# Building a Minibinder Around a Tryptophan

A tryptophan sits on a helix of the bacterial enzyme 2-amino-4-hydroxy-6-hydroxymethyldihydropteridine pyrophosphokinase, with acidic side chains and a strand nearby. This patch is the target for a 64-residue minibinder. All structures and binding effects described here are computed predictions, not measurements.

Target sequence: MSTTLHKAIIGVGSNIDPWTHIEKAEQILASEADLRGIAAYAVTKPVGVTDQTDFVNGAYYVVTPLEREQFVAFLKDVENRLGRVRGPQKFGPRTMDLDLVAWDEDVLDKDFYRYDHVRIPVSELIDRYQLKLRKQKMNHIEEEEHGSAKRFTESD

Starting binder: SPMTFEEFKRKLRALLEAGASDEAIKGFIAEYIQQQGGLVSKDVLAEINADPYAKKLFYDVFSQ

Co-folded model of the target and the binder:
Amino acid sequence: MSTTLHKAIIGVGSNIDPWTHIEKAEQILASEADLRGIAAYAVTKPVGVTDQTDFVNGAYYVVTPLEREQFVAFLKDVENRLGRVRGPQKFGPRTMDLDLVAWDEDVLDKDFYRYDHVRIPVSELIDRYQLKLRKQKMNHIEEEEHGSAKRFTESD
Amino acid sequence: SPMTFEEFKRKLRALLEAGASDEAIKGFIAEYIQQQGGLVSKDVLAEINADPYAKKLFYDVFSQ
């Protein structure tokens, strides 16, 4: 009997006690999953907003025998455990976002193509672990205009 | 000119050993992170966490 292993890249975000919650998330993932890599965290200080706290973003590389839907459910369970002080189904603030960005060779979260805070840490893991991702289909309009096109996914 | 990680380690330890103020230690760490474009690698985080007092100061910067 063989078990199919999947490669997951998870986007991380927190703006409520981020280093405390990051420490807890790393401990949970290391103990309950096969955490293979942790990208450098990116700290963003808000500009022009008086009540914003700092935001921390990162990415994790995990190998798992779970099917995708089961792995997403696991991630939601981890978020709930980190967002709750007491009781199940807590309605309190979310303290940790864990988003499935890539699964095997597929990019599932298009924010990877739109935002530096997703692209940079995820790309670090792709490069470090030599992960292969299918390129998103290009818009034909840009290719036809000048014989070459700039695609945001080509140099990542 | 950017400070290397080895210089960061040495200077952080020197500030801690000298009993530098909380503000001086927090400011030093923040300046290094800003120089790194806002990036905190696992090596940097591990160095900060290796000293419980530095860890507390670093975590407190973001909890306020």

In the starting model, the binder's loop residues G38 and V40 make backbone hydrogen bonds with target V43 and Y41, while its helices 3 and 4 bring side chains to the site. Each step makes one or more swaps in the running best, and only an improvement is carried forward.

## 1. L12V/K56R

Binder L12 in helix 1 and K56 in helix 4 have no steady contact with the target. Does L12V/K56R improve predicted binding?

No, it is a large regression, and the binder can no longer be placed reliably. Interface contacts don't explain this, though a smaller residue at 12 might disturb the binder's own packing.

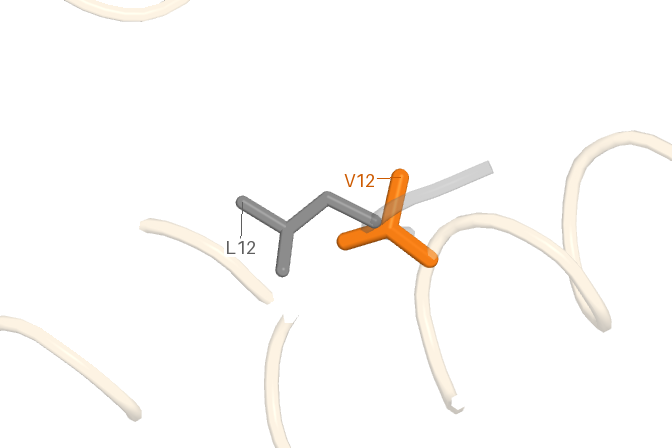
L12V, with the old side chain gray and the new one orange; target residues, blue in these close-ups, are too distant to appear here. The close-ups each come from a single predicted structure, whose polar contacts are dashed; the text goes by what most predictions agree on, which may be fewer bonds.

## 2. F62Y

Binder F62, in helix 4, nestles among target P18, W19, V43 and D54. True or false: F62Y costs some predicted binding?

True, the model loses binding. Tyrosine keeps W19 and V43 but gives up P18 and D54, suggesting that its added hydroxyl fits poorly in this largely nonpolar pocket.

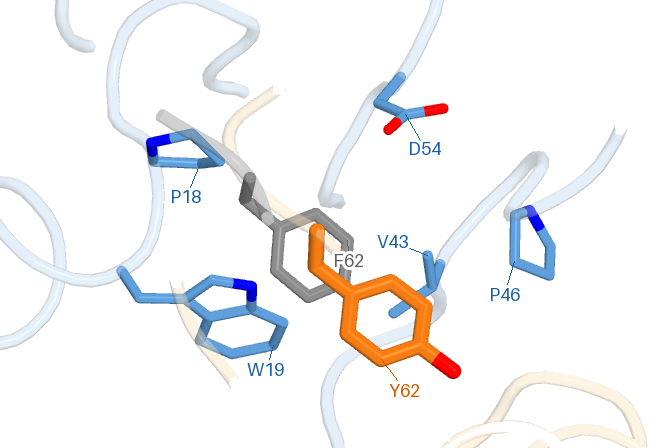
F62Y with target P18, W19, V43, P46 and D54.

## 3. E17A/K42R

Binder E17 in helix 1 makes no lasting target contact, while K42 in helix 3 forms a salt bridge with target E26 and rests against I38. What is the net effect of E17A/K42R?

A net gain in predicted binding, making this the running best. A17 stays off the interface, and R42 keeps I38 without the salt bridge in this model. The contacts don't account for the gain, and neither swap can be credited alone.

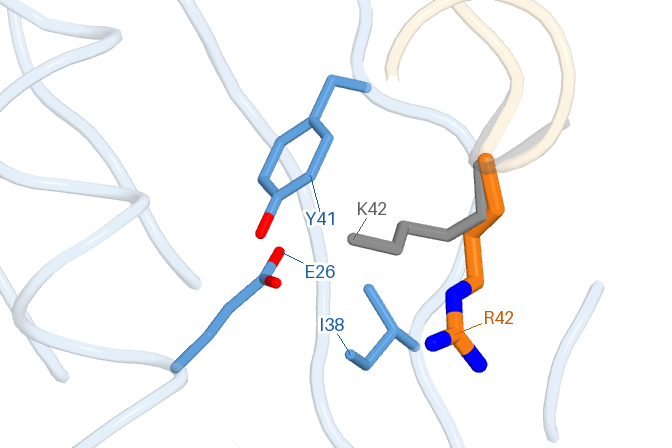
K42R with target E26, I38 and Y41.

## 4. N49K

Binder N49, in helix 3, has no regular partner on the target. How does predicted affinity change with N49K?

It holds about steady, so N49 stays. The lysine only grazes target E23, probably too loosely for the opposite charges to add much.

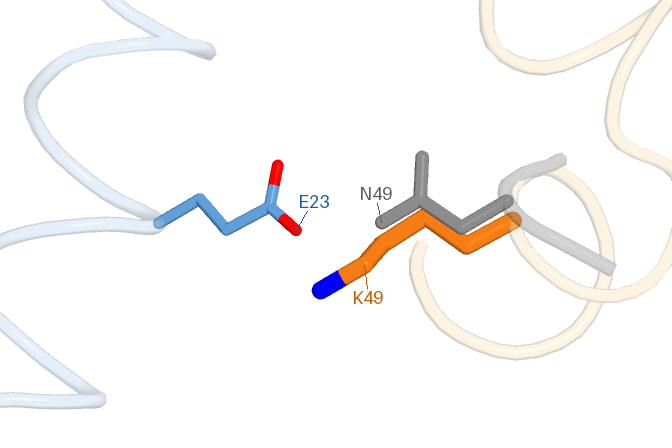
N49K with target E23.

## 5. F58N

Binder F58, in helix 4, lies against the target's tryptophan, W19. Is F58N an improvement?

No, predicted binding falls sharply, and no convincing complex emerges. A small, polar asparagine probably cannot replace the broad nonpolar face that phenylalanine offers the tryptophan.

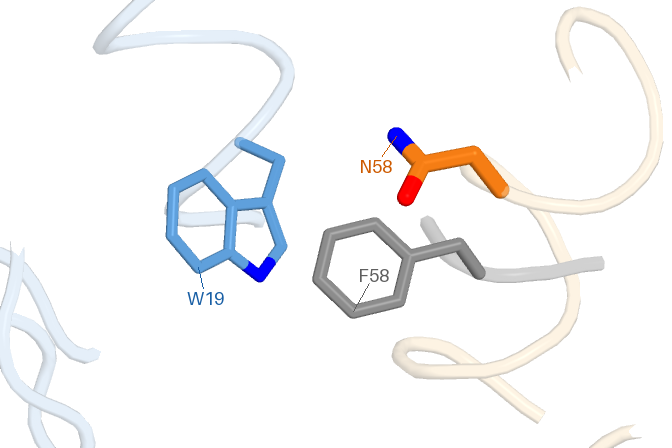
F58N laid onto the earlier design's pose, with target W19.

## 6. Y59K

Binder Y59, also in helix 4, touches target W19 and T20 and hydrogen bonds to E23. True or false: Y59K gives up some predicted binding?

True, the prediction weakens. Lysine makes just a hydrogen bond to T20, and binder F62 loses contact with target P18 and W19. The tyrosine seems both to grip the target helix and to help seat F62.

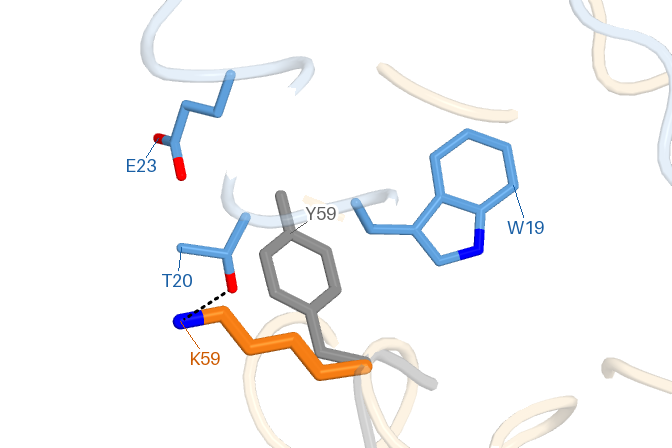
Y59K with target W19, T20 and E23.

## 7. R42K/Y59K

Binder R42 leans on target I38, and Y59 spans target W19, T20 and E23. What is the net effect of R42K/Y59K?

A large net loss in predicted binding. K42 holds I38 and regains the E26 salt bridge, but K59 only brushes target D17, W19 and T20. Binder F62 again loses P18 and W19, and binder Q64 leaves target T53. The drop exceeds that of Y59K alone, hinting that arginine suits position 42 better than lysine.

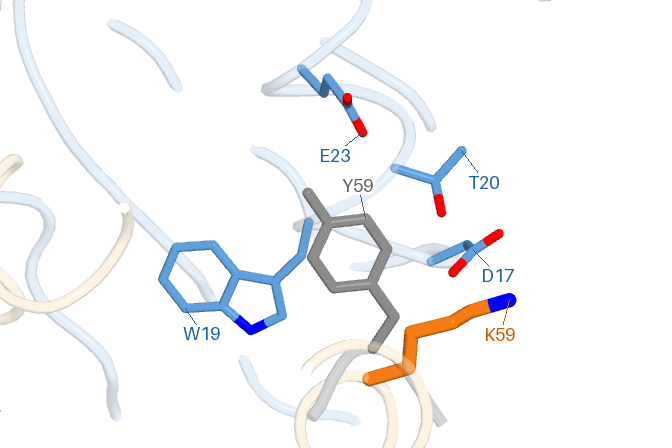
Y59K with target D17, W19, T20 and E23.

## 8. V40Y/F58Y

Binder V40 and F58 both touch target W19, and V40 also pairs its backbone with target Y41. What happens to predicted affinity with V40Y/F58Y?

It falls steeply, leaving the binder's placement uncertain. A ring at 40 may crowd the tryptophan, or a hydroxyl at 58 may be unwelcome; this step cannot separate the two.

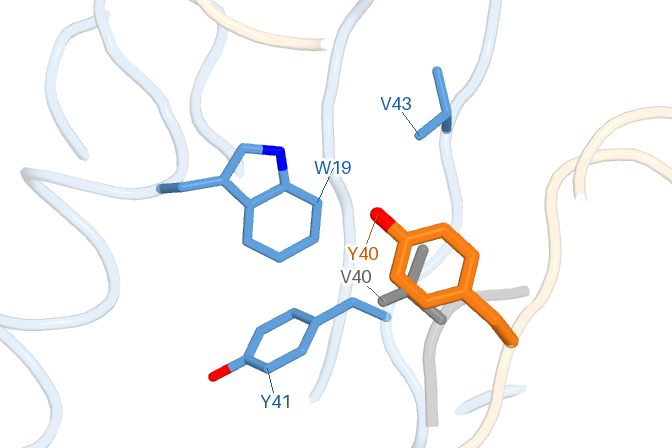
V40Y with target W19, Y41 and V43.

## 9. F62M

The ring of binder F62 sits between target P18, W19, V43 and D54. Does F62M improve binding in the model?

No, it is a major regression, with no dependable bound arrangement. Methionine is hydrophobic but flexible, so the pocket appears to need the shape of a flat ring as well as its nonpolar character.

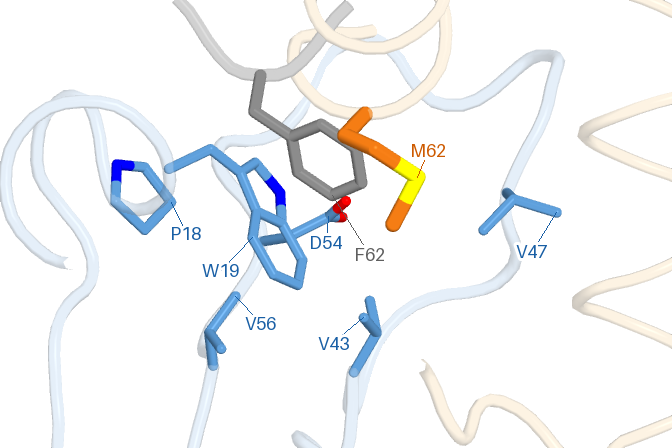
F62M with target P18, W19, V43, V47, D54 and V56.

## 10. L39V/F62I

Binder L39, in the loop, rests on target A42, and F62 occupies the pocket beside target W19. True or false: L39V/F62I sacrifices predicted binding?

True, and heavily: the model cannot settle on a complex. Given the other swaps at 62, losing the ring is the likelier cause, though L39V may contribute.

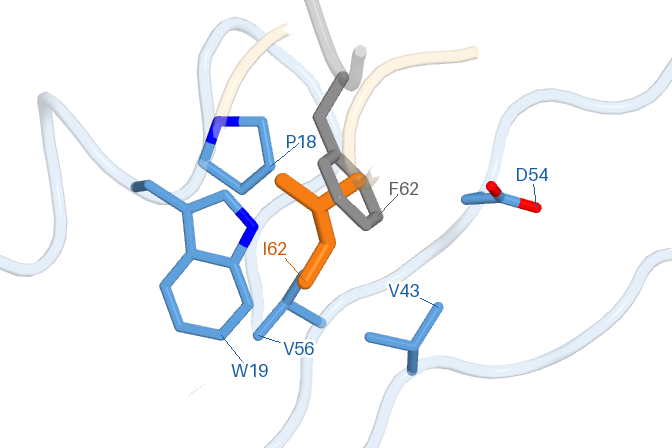
F62I laid onto the earlier design's pose, with target P18, W19, V43, D54 and V56.

## 11. L39R

Binder L39 makes a nonpolar contact with A42 on the target's strand. What is the net effect of L39R?

Essentially none on predicted binding, so leucine stays. Arginine meets target A40 and forms a salt bridge with E124, while the binder shifts and its Q64 loses target T53. The gains and losses may simply cancel.

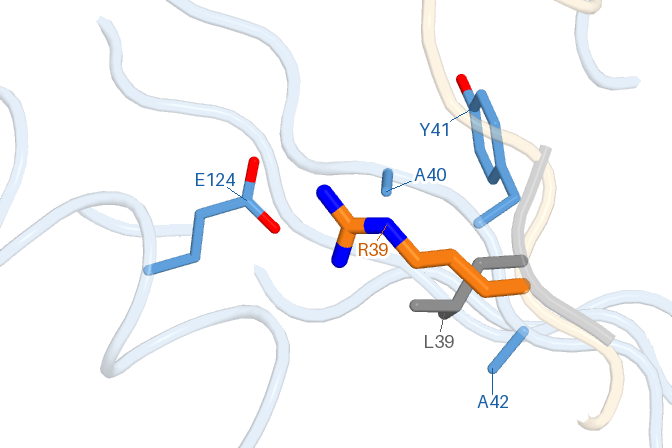
L39R with target A40, Y41, A42 and E124.

## 12. V61L

Binder V61 sits in helix 4 without consistently touching the target. How does predicted affinity respond to V61L?

It rises, and V61L joins the running best. Leucine has no steady target contact either, so the cause is unclear. It may stabilize the helix carrying F58, Y59 and F62, since leucine generally favors helices more than valine does.

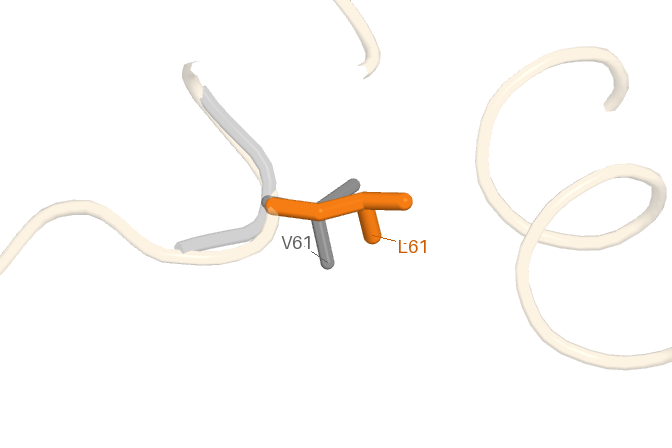
V61L, with no target residue near enough to draw.

## 13. V40Q/F62N

Binder V40 meets target W19 and Y41, while F62 now reaches target V56 as well as P18, W19, V43 and D54. Is V40Q/F62N an improvement?

No, predicted binding is far worse, and the model offers no trustworthy placement. Both swaps put polar amides where nonpolar groups covered W19, so either could be responsible.

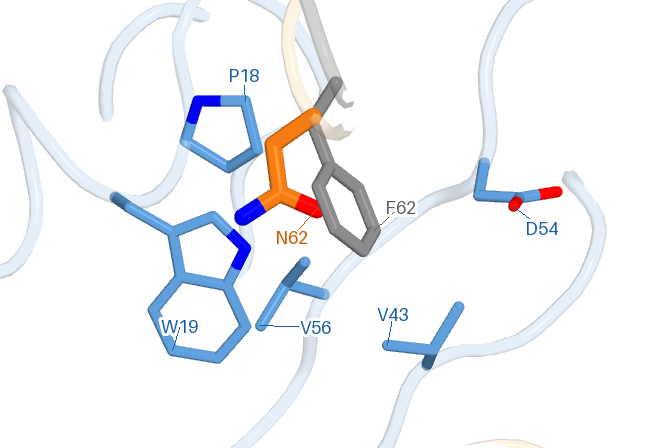
F62N laid onto the earlier design's pose, with target P18, W19, V43, D54 and V56.

## 14. R42K/S63G

In the running best, binder R42 touches target I38 and now bridges to E26, while S63 in helix 4 hydrogen bonds to target D17. True or false: R42K/S63G costs predicted binding?

True, a great deal. K42 keeps both partners, but G63 scarcely reaches D17. Glycine removes the hydroxyl and may loosen the helix, although step 7 suggests that R42K could share the blame.

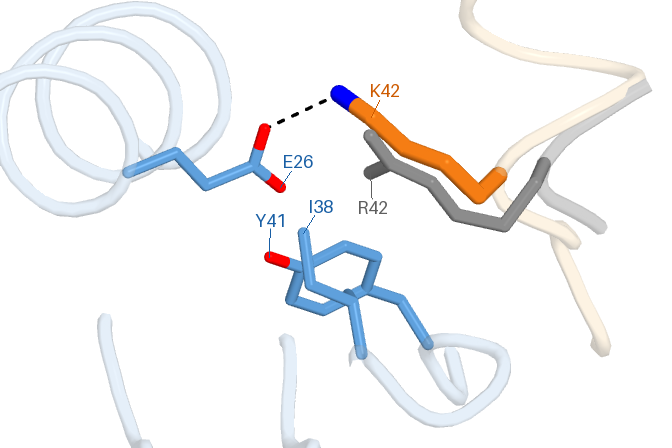
R42K with target E26, I38 and Y41.

## 15. K55Y

Binder K55, in helix 4, forms a salt bridge with target E23. What is the net effect of K55Y?

A severe net loss in predicted binding, with no well-defined complex. Tyrosine removes the positive charge and adds a bulky ring, probably a poor match for this acidic side of the target helix.

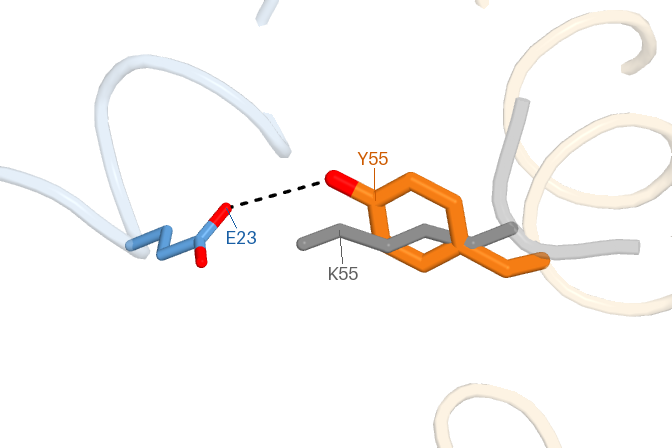
K55Y with target E23.

## 16. S41T/S63K

Binder S41, in the loop, lightly touches target A40, and S63 hydrogen bonds to target D17. Where does predicted affinity go with S41T/S63K?

It rises, and both swaps enter the running best. T41 still only skims A40, while K63 lies against D17 in place of the hydrogen bond. A positive charge near that aspartate may help, but neither swap is tested alone.

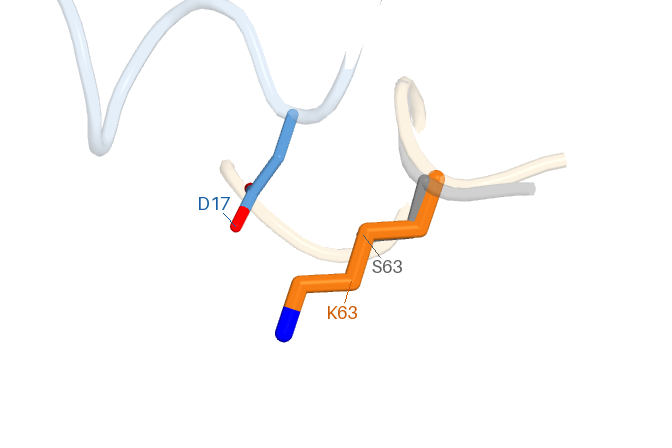
S63K with target D17.

## 17. V40M

Binder V40 sets its side chain against target W19 and bonds through its backbone to Y41. Does V40M improve predicted binding?

No, it is a regression. Methionine keeps both interactions and even adds packing against Y41, so lost contacts are not the explanation. Compact, branched valine may better support the extended backbone that pairs with a strand.

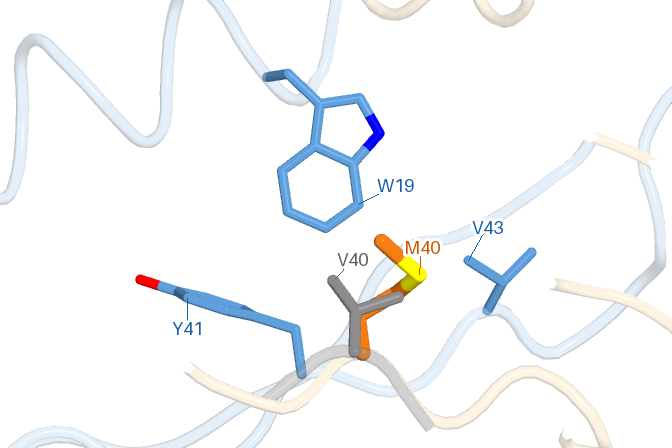
V40M with target W19, Y41 and V43.

## 18. V40W

Binder V40 again starts out against target W19 and Y41. True or false: V40W forfeits some predicted binding?

True, by a wide margin, and the binder finds no reliable seat. Together with the methionine result, this suggests that the space beside W19 is poorly suited to larger side chains.

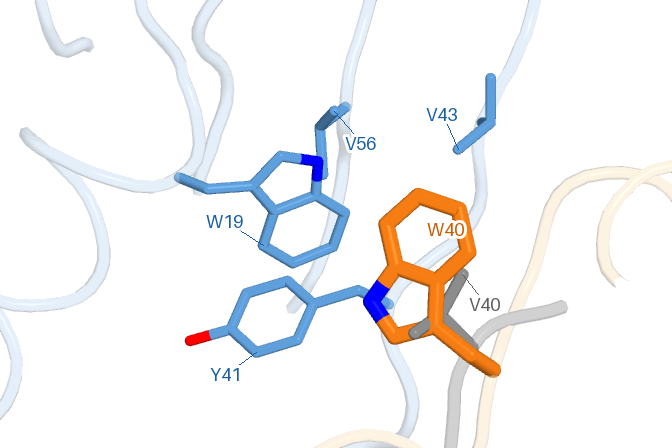
V40W laid onto the earlier design's pose, with target W19, Y41, V43 and V56.

## The overall best

The best design comes from step 16 and carries E17A/S41T/K42R/V61L/S63K. Its predicted binding is far better than that of the start, and its interface is modelled with confidence.

Final binder: SPMTFEEFKRKLRALLAAGASDEAIKGFIAEYIQQQGGLVTRDVLAEINADPYAKKLFYDLFKQ

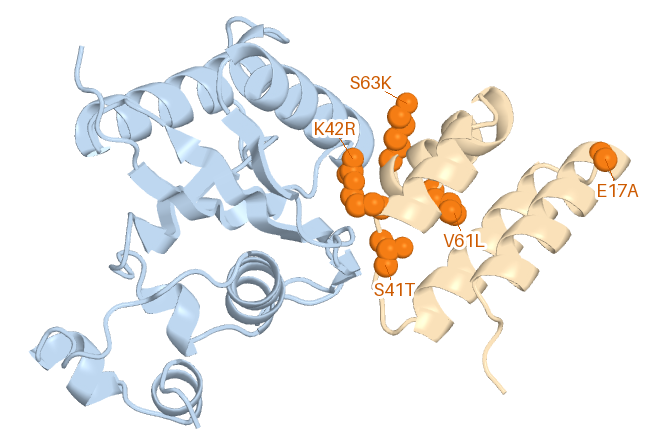
The whole final complex, with the target pale blue, the binder pale orange and side chains that differ from the start as orange spheres.

## What this target wants

The predictions favor a nonpolar collar around target W19, formed by binder V40, L45, F58, Y59 and F62. Among the residues tried, that means compact valine at 40, phenylalanine at 58 and 62, and tyrosine at 59, which also hydrogen bonds to target E23. Backbone bonds from binder G38 and V40 fasten the loop to the target's strand, though G38, like L45, is never varied.

Around that core, the favored design sets positive side chains against acidic ones: binder K55 with target E23, R42 with E26, and K63 with D17. Support for the last two comes from paired swaps. Binder position 39 accepts leucine or arginine, and leucine beats valine at 61, off the interface.

The models argue against bulk at 40, trading away the rings at 58, 59 or 62, adding a hydroxyl at 62, and putting tyrosine at 55. Glycine at 63 is also suspect. An extra contact is not enough reason to keep a swap, since L39R and V40M each make a new one without improving predicted binding.